# A minibinder at the surface of a thiol:disulfide interchange protein

The surface covered by the binder comprised a cysteine-proline-histidine-cysteine motif, the helix extending from it, and neighbouring loops leading to a largely hydrophobic patch near the C-terminus. It belonged to a thiol:disulfide interchange protein from Alteromonadales, and the binder was a helical minibinder of 66 residues. Every structure was computed, and every binding outcome was inferred from those models without measurement.

Target sequence: MYRNFLISIFILLSFNSTVHAVEFTEGDYYIEIEGDATKSKEITEFFSFFCPHCFKQEPLMKELIASLPADATFKKNHVDSMPGQNIEIEQALTKALITADILKVKEKIVAAIFQYIHSDKAKFNDEKEIKNLFLINGVDGDQFDKTFASFSVNTQFKKMQKKTKALRQQGIGSVPTLIINGKYKPVTGKIKSMDEYKKLISYLLNKPA

Starting binder: MSKKELLEKYFLHLMAHPEVGNYFDSSEEERKERGYDKIAEKFKKKEPDKYKKIDKLYKKVIKLLQ

Folding the sequences together gives this model.
């Protein structure tokens, strides 16, 4: 009698000790979006430099990025048409993001643009002020000009606009928004901690397309 | 609740509702200038319980930082 009861207790305790993962069900923890899955593991953040929440979320995004597996890529997609913003400046900032990525100064320039807008409360009146942020951060002026006007930057700019448009046509227009493998948007209303959020992201990255 | 846990909970709730994150994370001048107050008003009407929860966390965060 005690032996059979103890065996049942050990079985229950063993199952309980392994049942800590929340089952990440569709609807409660993510939604599937329309579009093609990416060929590799990818997280894309759709954001705006003019978005105060995007700025204040940057430390948490850096923590998330640091937790990613080596085979996952993190990308930023800068959106335009934010309320009250100059579309030409927004588009120039998208090109600046791409330029910074090509020139291997992306982290520096992203931080500098966010700081300029939100901490310094400064405005970009034209591309000259954008270029000045690159110069201050050690980028050669002629290298900036060549890269910023390049076919490669213009091509990537059009790709980012197309991805933004496709997302907005599905009713997903708020920033920041994460898209995992081109297919999944995390839903975080039931997430209790950053550790659980990282587990959800890992689950979605590893989810078969 | 620790300071870190409060800030994480606040940001997680805002990530669930990014349309109002800009309202809470902006100054009063920015809210009006950029139209975030109108967006937050629409959300509050549509999702009053969710708004109350975020607003409660926001007030705790502000008190903590002051």
């Amino acid at each position: 009698m005690y032996r059979n009861f103890l065996i049942s207790i050990f079985i229950l305790l063993s199952f309980n000790s392994t049942v800590h993962a929340v089952e990440f069900t569709e609807g409660d923890y993510y939604i599937e979006i329309e579009g093609d899955a990416t060929k590799s593991k990818e997280i894309t953040e759709f954001f705006s430099f003019f978005c105060p929440h995007c700025f204040k979320q940057e430390p948490l995004m850096k923590e998330l990025i640091a937790s990613l597996p080596a085979d996952a890529t993190f990308k930023k997609n800068h959106v335009d048409s934010m309320p009250g913003q100059n579309i030409e400046i927004e588009q120039a900032l998208t090109k600046a993001l791409i330029t910074a990525d090509i020139l291997k100064v992306k982290e520096k320039i992203v931080a500098a643009i966010f700081q300029y807008i939100h901490s310094d409360k400064a405005k970009f009146n034209d591309e000259k002020e954008i270029k000045n942020l690159f110069l201050i951060n050690g980028v050669d002026g002629d290298q900036f000009d060549k890269t910023f006007a390049s076919f490669s930057v213009n091509t990537q700019f059009k790709k980012m606009q197309k991805k933004t448009k496709a997302l907005r046509q599905q009713g997903i227009g708020s920033v920041p928004t994460l898209i995992i493998n081109g297919k999944y948007k995390p839903v975080t209303g039931k997430i209790k901690s950053m550790d659980e959020y990282k587990k959800l992201i890992s689950y979605l990255l590893n989810k078969p397309a | 609740m620790s300071k870190k846990e409060l800030l994480e909970k606040y940001f997680l709730h805002l990530m669930a509702h990014p349309e109002v994150g800009n309202y809470f994370d902006s100054s009063e001048e920015e809210r009006k200038e950029r139209g975030y107050d109108k967006i937050a008003e629409k959300f509050k009407k549509k999702e009053p319980d969710k708004y109350k929860k975020i607003d409660k966390l926001y007030k705790k965060v502000i008190k903590l930082l002051q």

Each candidate carried one or more swaps in the binder and was compared with the reference, the best design up to that point.

## Around the cysteine motif and its flanking loops

The first candidate carried N22I in helix 2, where the asparagine had rested against target P52 and hydrogen-bonded to the backbone of target H53. Incorporating N22I was predicted to reduce affinity sharply. No reliable binding pose emerged, plausibly because isoleucine could not supply that hydrogen bond.

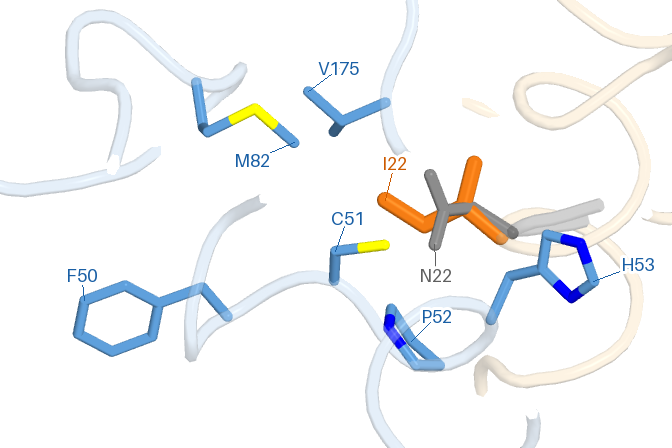
N22I laid onto the reference pose, with the old side chain gray, the new one orange, and target residues including P52 and H53 blue. Each close-up shows one of several predicted models, with close polar atoms joined by dashes; a bond that most other predictions lack is treated as absent in the text.

L14Y replaced a helix 1 leucine that lay against target H53. The expected effect was weaker binding. The binder could not be placed with confidence, and the larger, more polar ring may have fitted poorly beside the histidine.

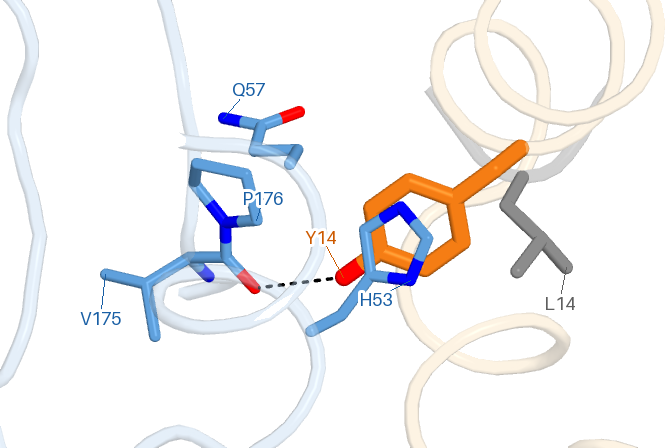
L14Y beside target H53, Q57, V175 and P176.

N22V/D25W altered the same asparagine as before, together with an aspartate that had contacted target P52, H53 and K56 and hydrogen-bonded to the latter two. With this pair, the models suggested, the binder might well bind far less avidly. Its position became uncertain. Losing the asparagine could have been enough, although the swaps were not separated.

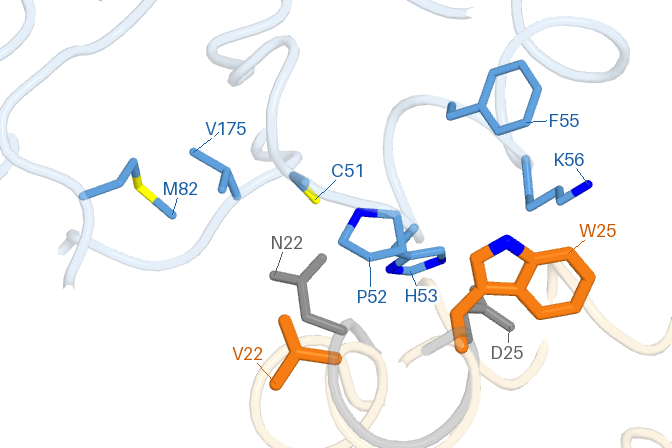
N22V/D25W near target P52, H53 and K56.

A change was made in helix 3, R34Q, at an arginine that only grazed target F50, P83 and Q85. The computed outcome was essentially no change in binding. The glutamine still brushed target P83 and Q85, and binder S26 gained contact with target P52, so the arginine appeared dispensable.

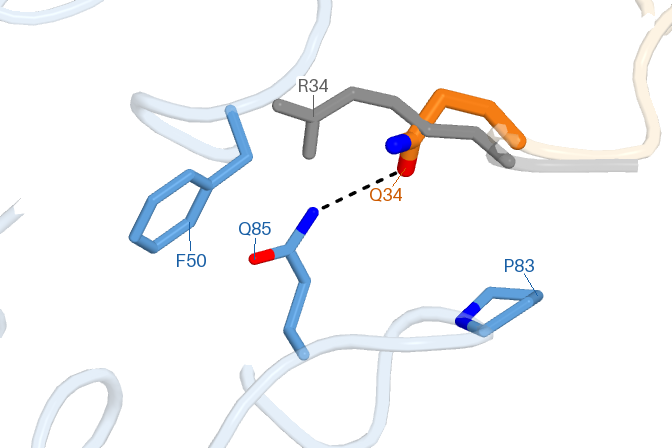
R34Q near target F50, P83 and Q85.

E30D shortened a helix 3 glutamate that formed a salt bridge with target K121. As modelled, it left the complex about as stable as before. The aspartate held no consistent contact, suggesting that the bridge contributed little, as is common for ion pairs exposed to water.

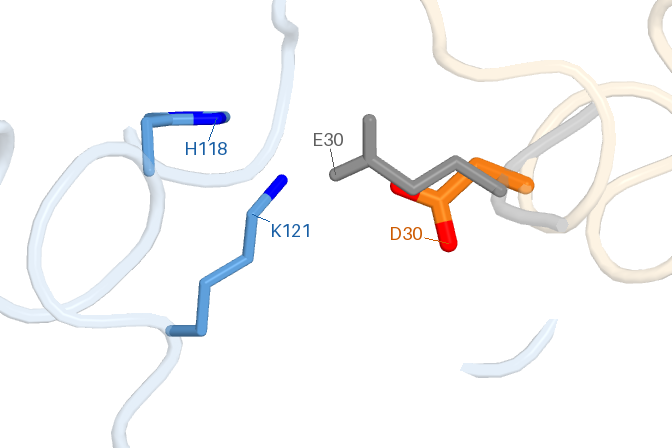
E30D with target H118 and K121.

N22G removed the side chain that had engaged target P52 and the H53 backbone. Incorporating it was predicted to reduce affinity, and no dependable pose was found. Glycine, isoleucine and valine all lacked the amide, which pointed to the lost hydrogen bond as a shared cause.

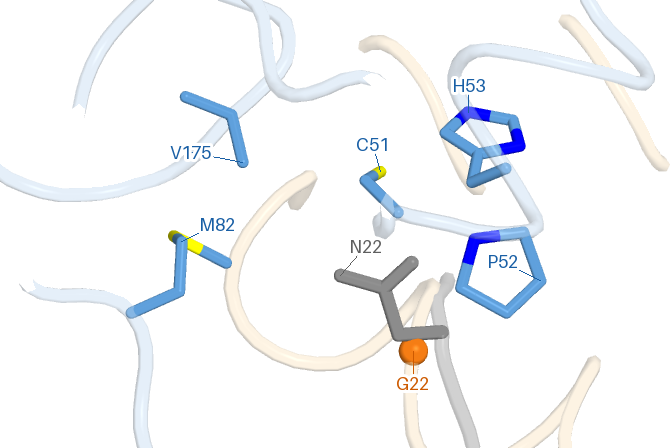
N22G beside target C51, P52 and H53.

L14R put a charged residue in place of the leucine adjoining target H53. The likely effect, by prediction, was that binding weakened. The complex was again poorly defined. As with tyrosine, a longer and more polar side chain may have been hard to accommodate.

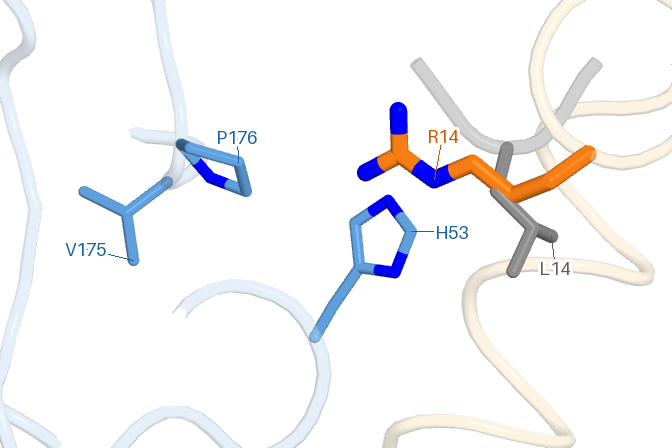
L14R near target H53, V175 and P176.

G21S added a small side chain in helix 2, where glycine had scarcely reached target H53. With G21S, the binder was expected to bind much as before. Serine settled against the histidine, apparently to little advantage, and the starting design remained the reference.

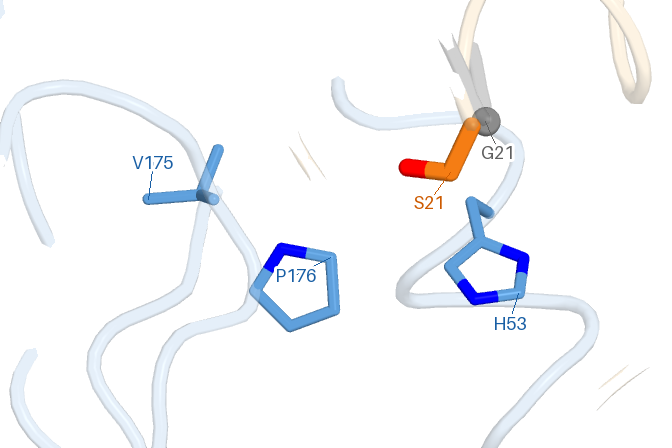
G21S with target H53, V175 and P176.

## The C-terminal patch

The next change was L12F in helix 1, where leucine touched target I191, S193 and Y197 and made a backbone hydrogen bond to target T188. The predicted outcome for binding was an improvement. Phenylalanine kept these interactions and added packing against target L60, T188 and M194, probably filling the hydrophobic patch more completely. Binder E8 gained a hydrogen bond to the target M194 backbone and no longer sat near the like charge of target E63, while binder M15 reached target T188. This candidate became the reference.

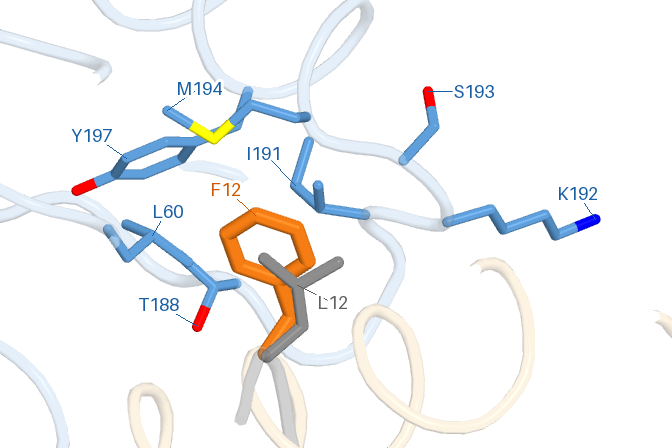
L12F among target L60, T188, I191, S193, M194 and Y197.

## The surface facing helices 2 and 3

P18I/D25E replaced a proline lying on target S174 and P176, and the aspartate that touched target P52 and K56 and hydrogen-bonded to target H53. The modelled outcome was a strongly destabilized complex, with no trustworthy pose. The rigid proline may have helped to position helix 2, but neither swap was tested alone.

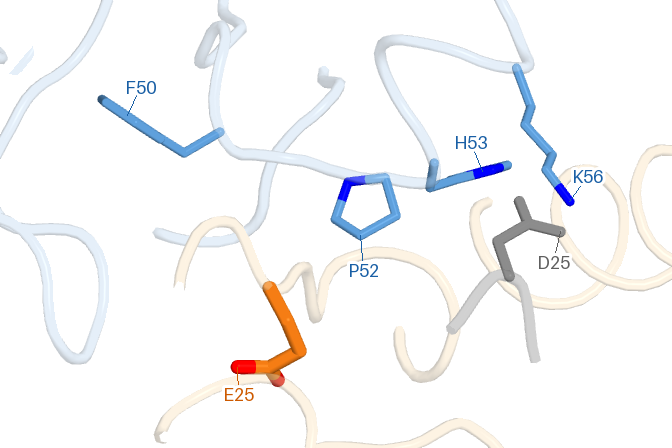
D25E laid onto the reference pose, near target F50, P52, H53 and K56.

R34E reversed the charge of an arginine that, in this reference, hydrogen-bonded to the backbone of target F50. Incorporating R34E was predicted to reduce affinity greatly, and the binder found no well-defined placement. Because glutamine had been tolerated earlier, the negative charge seemed a likelier cause than the missing arginine.

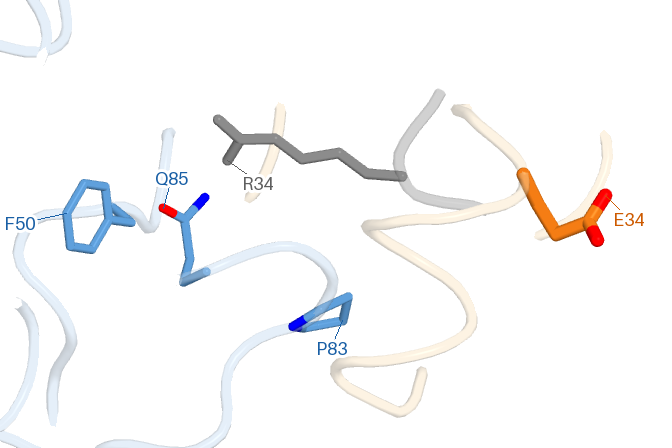
R34E laid onto the reference pose, beside target F50, P83 and Q85.

E19Y exchanged a helix 2 glutamate that only skimmed target S174. The expected effect was much weaker binding. No convincing pose resulted, and the slight original contact did not explain so large a loss.

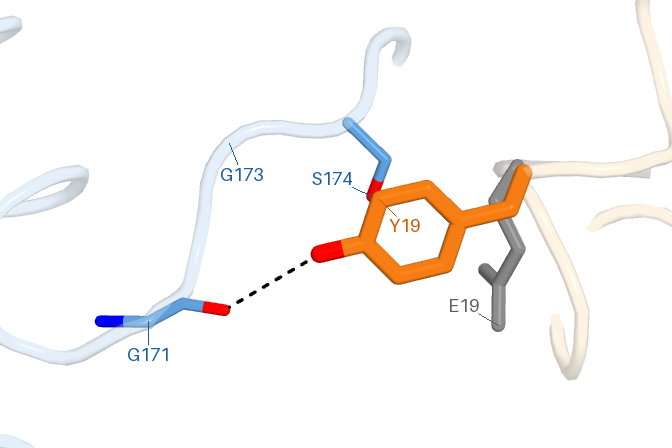
E19Y near target G171, G173 and S174.

D25F placed an aromatic ring where aspartate had met target P52, H53 and K56. With D25F, the models indicated, the binder might well bind more avidly. Phenylalanine lay against the same residues without the hydrogen bond to the histidine, suggesting that nonpolar contact with the two rings and the lysine's carbon chain served better. Binder F11 gained contact with target K56, whereas binder L14 left target H53 and binder R34 lost its bond to target F50. D25F joined L12F in the reference.

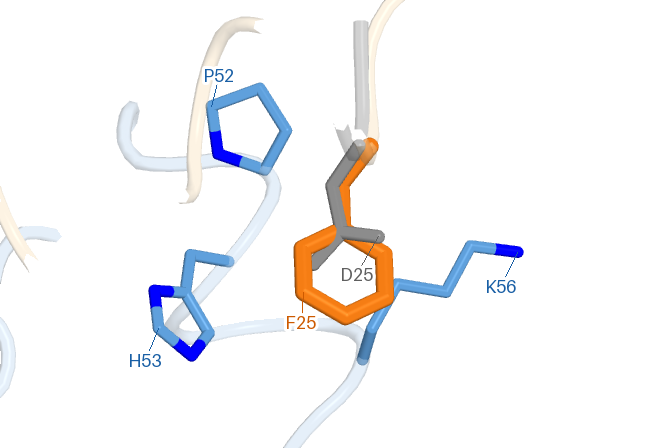
D25F against target P52, H53 and K56.

## Helix 1 and the binder's N-terminus

A double change, E8D/M15Q, was made in helix 1. The glutamate had touched target M194 and bonded to its backbone, and the methionine had contacted target Q57, T188 and Y197. The computed outcome was improved binding. Binder Q15 hydrogen-bonded to target Q57 and Y197 while still resting on the tyrosine, whereas binder D8 lost the earlier contacts and lay near the like charge of target E63. Binder K4 formed a salt bridge with that glutamate, the binder P18 backbone bonded to target H53, and binder F11 traded target L60 for Q57. The glutamine's bonds offered a plausible explanation, but neither swap could be credited alone. Both were carried forward.

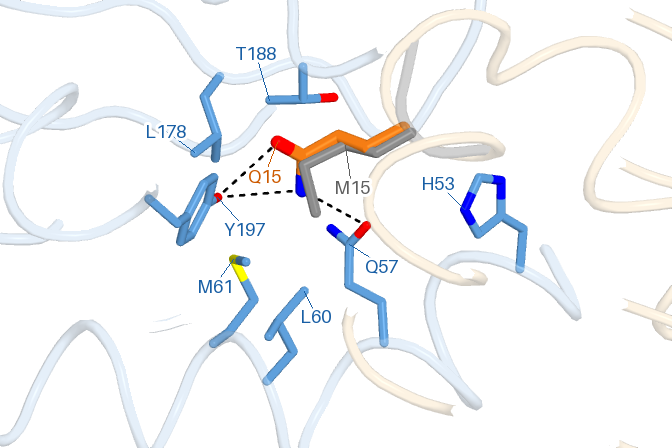
M15Q among target Q57, L60, T188 and Y197.

S2T altered a residue in the N-terminal loop that had no persistent target contact. In the prediction, it left the stability of the complex essentially unchanged. Threonine likewise stayed clear of the target, and a new hydrogen bond from binder H13 to the target G189 backbone brought no evident benefit. The swap was not kept.

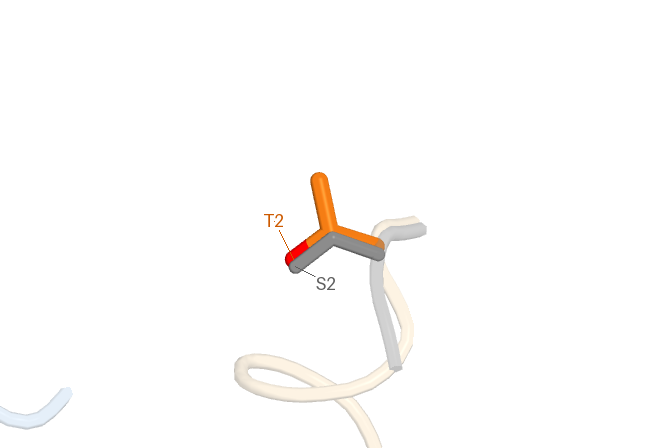
S2T, with no target residue close enough to be drawn.

## The interface as a whole

The best design combined E8D/L12F/M15Q/D25F. It had a confidently modelled interface and was predicted to bind far better than the starting binder.

Final binder: MSKKELLDKYFFHLQAHPEVGNYFFSSEEERKERGYDKIAEKFKKKEPDKYKKIDKLYKKVIKLLQ

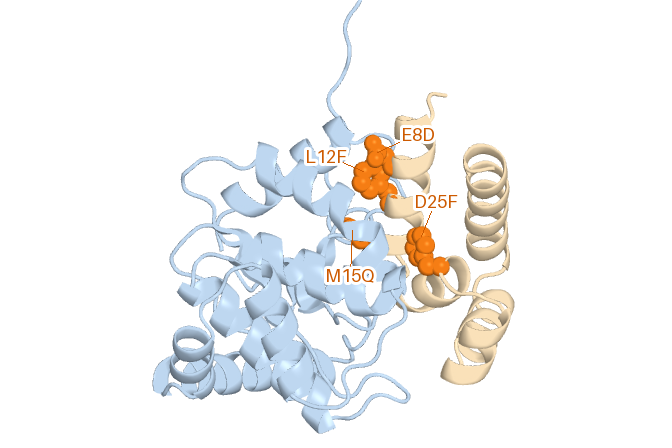
The final complex, with the target pale blue, the binder pale orange, and the side chains changed by E8D/L12F/M15Q/D25F as orange spheres.

The predictions favored phenylalanine at two binder positions: 12, in the patch formed by target L60, I191, M194 and Y197, and 25, over target P52, H53 and K56. Between these, they favored asparagine at binder position 22, bonded to the target H53 backbone. Glutamine at position 15, bonded to target Q57 and Y197, was favored in combination with aspartate at 8. Binder F11, A16, P18 and Y36 supplied further packing, and binder K4 paired with target E63.

The modest swaps at binder positions 2, 21 and 30, like glutamine at 34, made little predicted difference. The models disfavored replacing binder N22, putting tyrosine or arginine at 14, tyrosine at 19 or glutamate at 34, and the P18I/D25E pair. Even positions with little direct contact could therefore be sensitive to the size or charge of their side chains.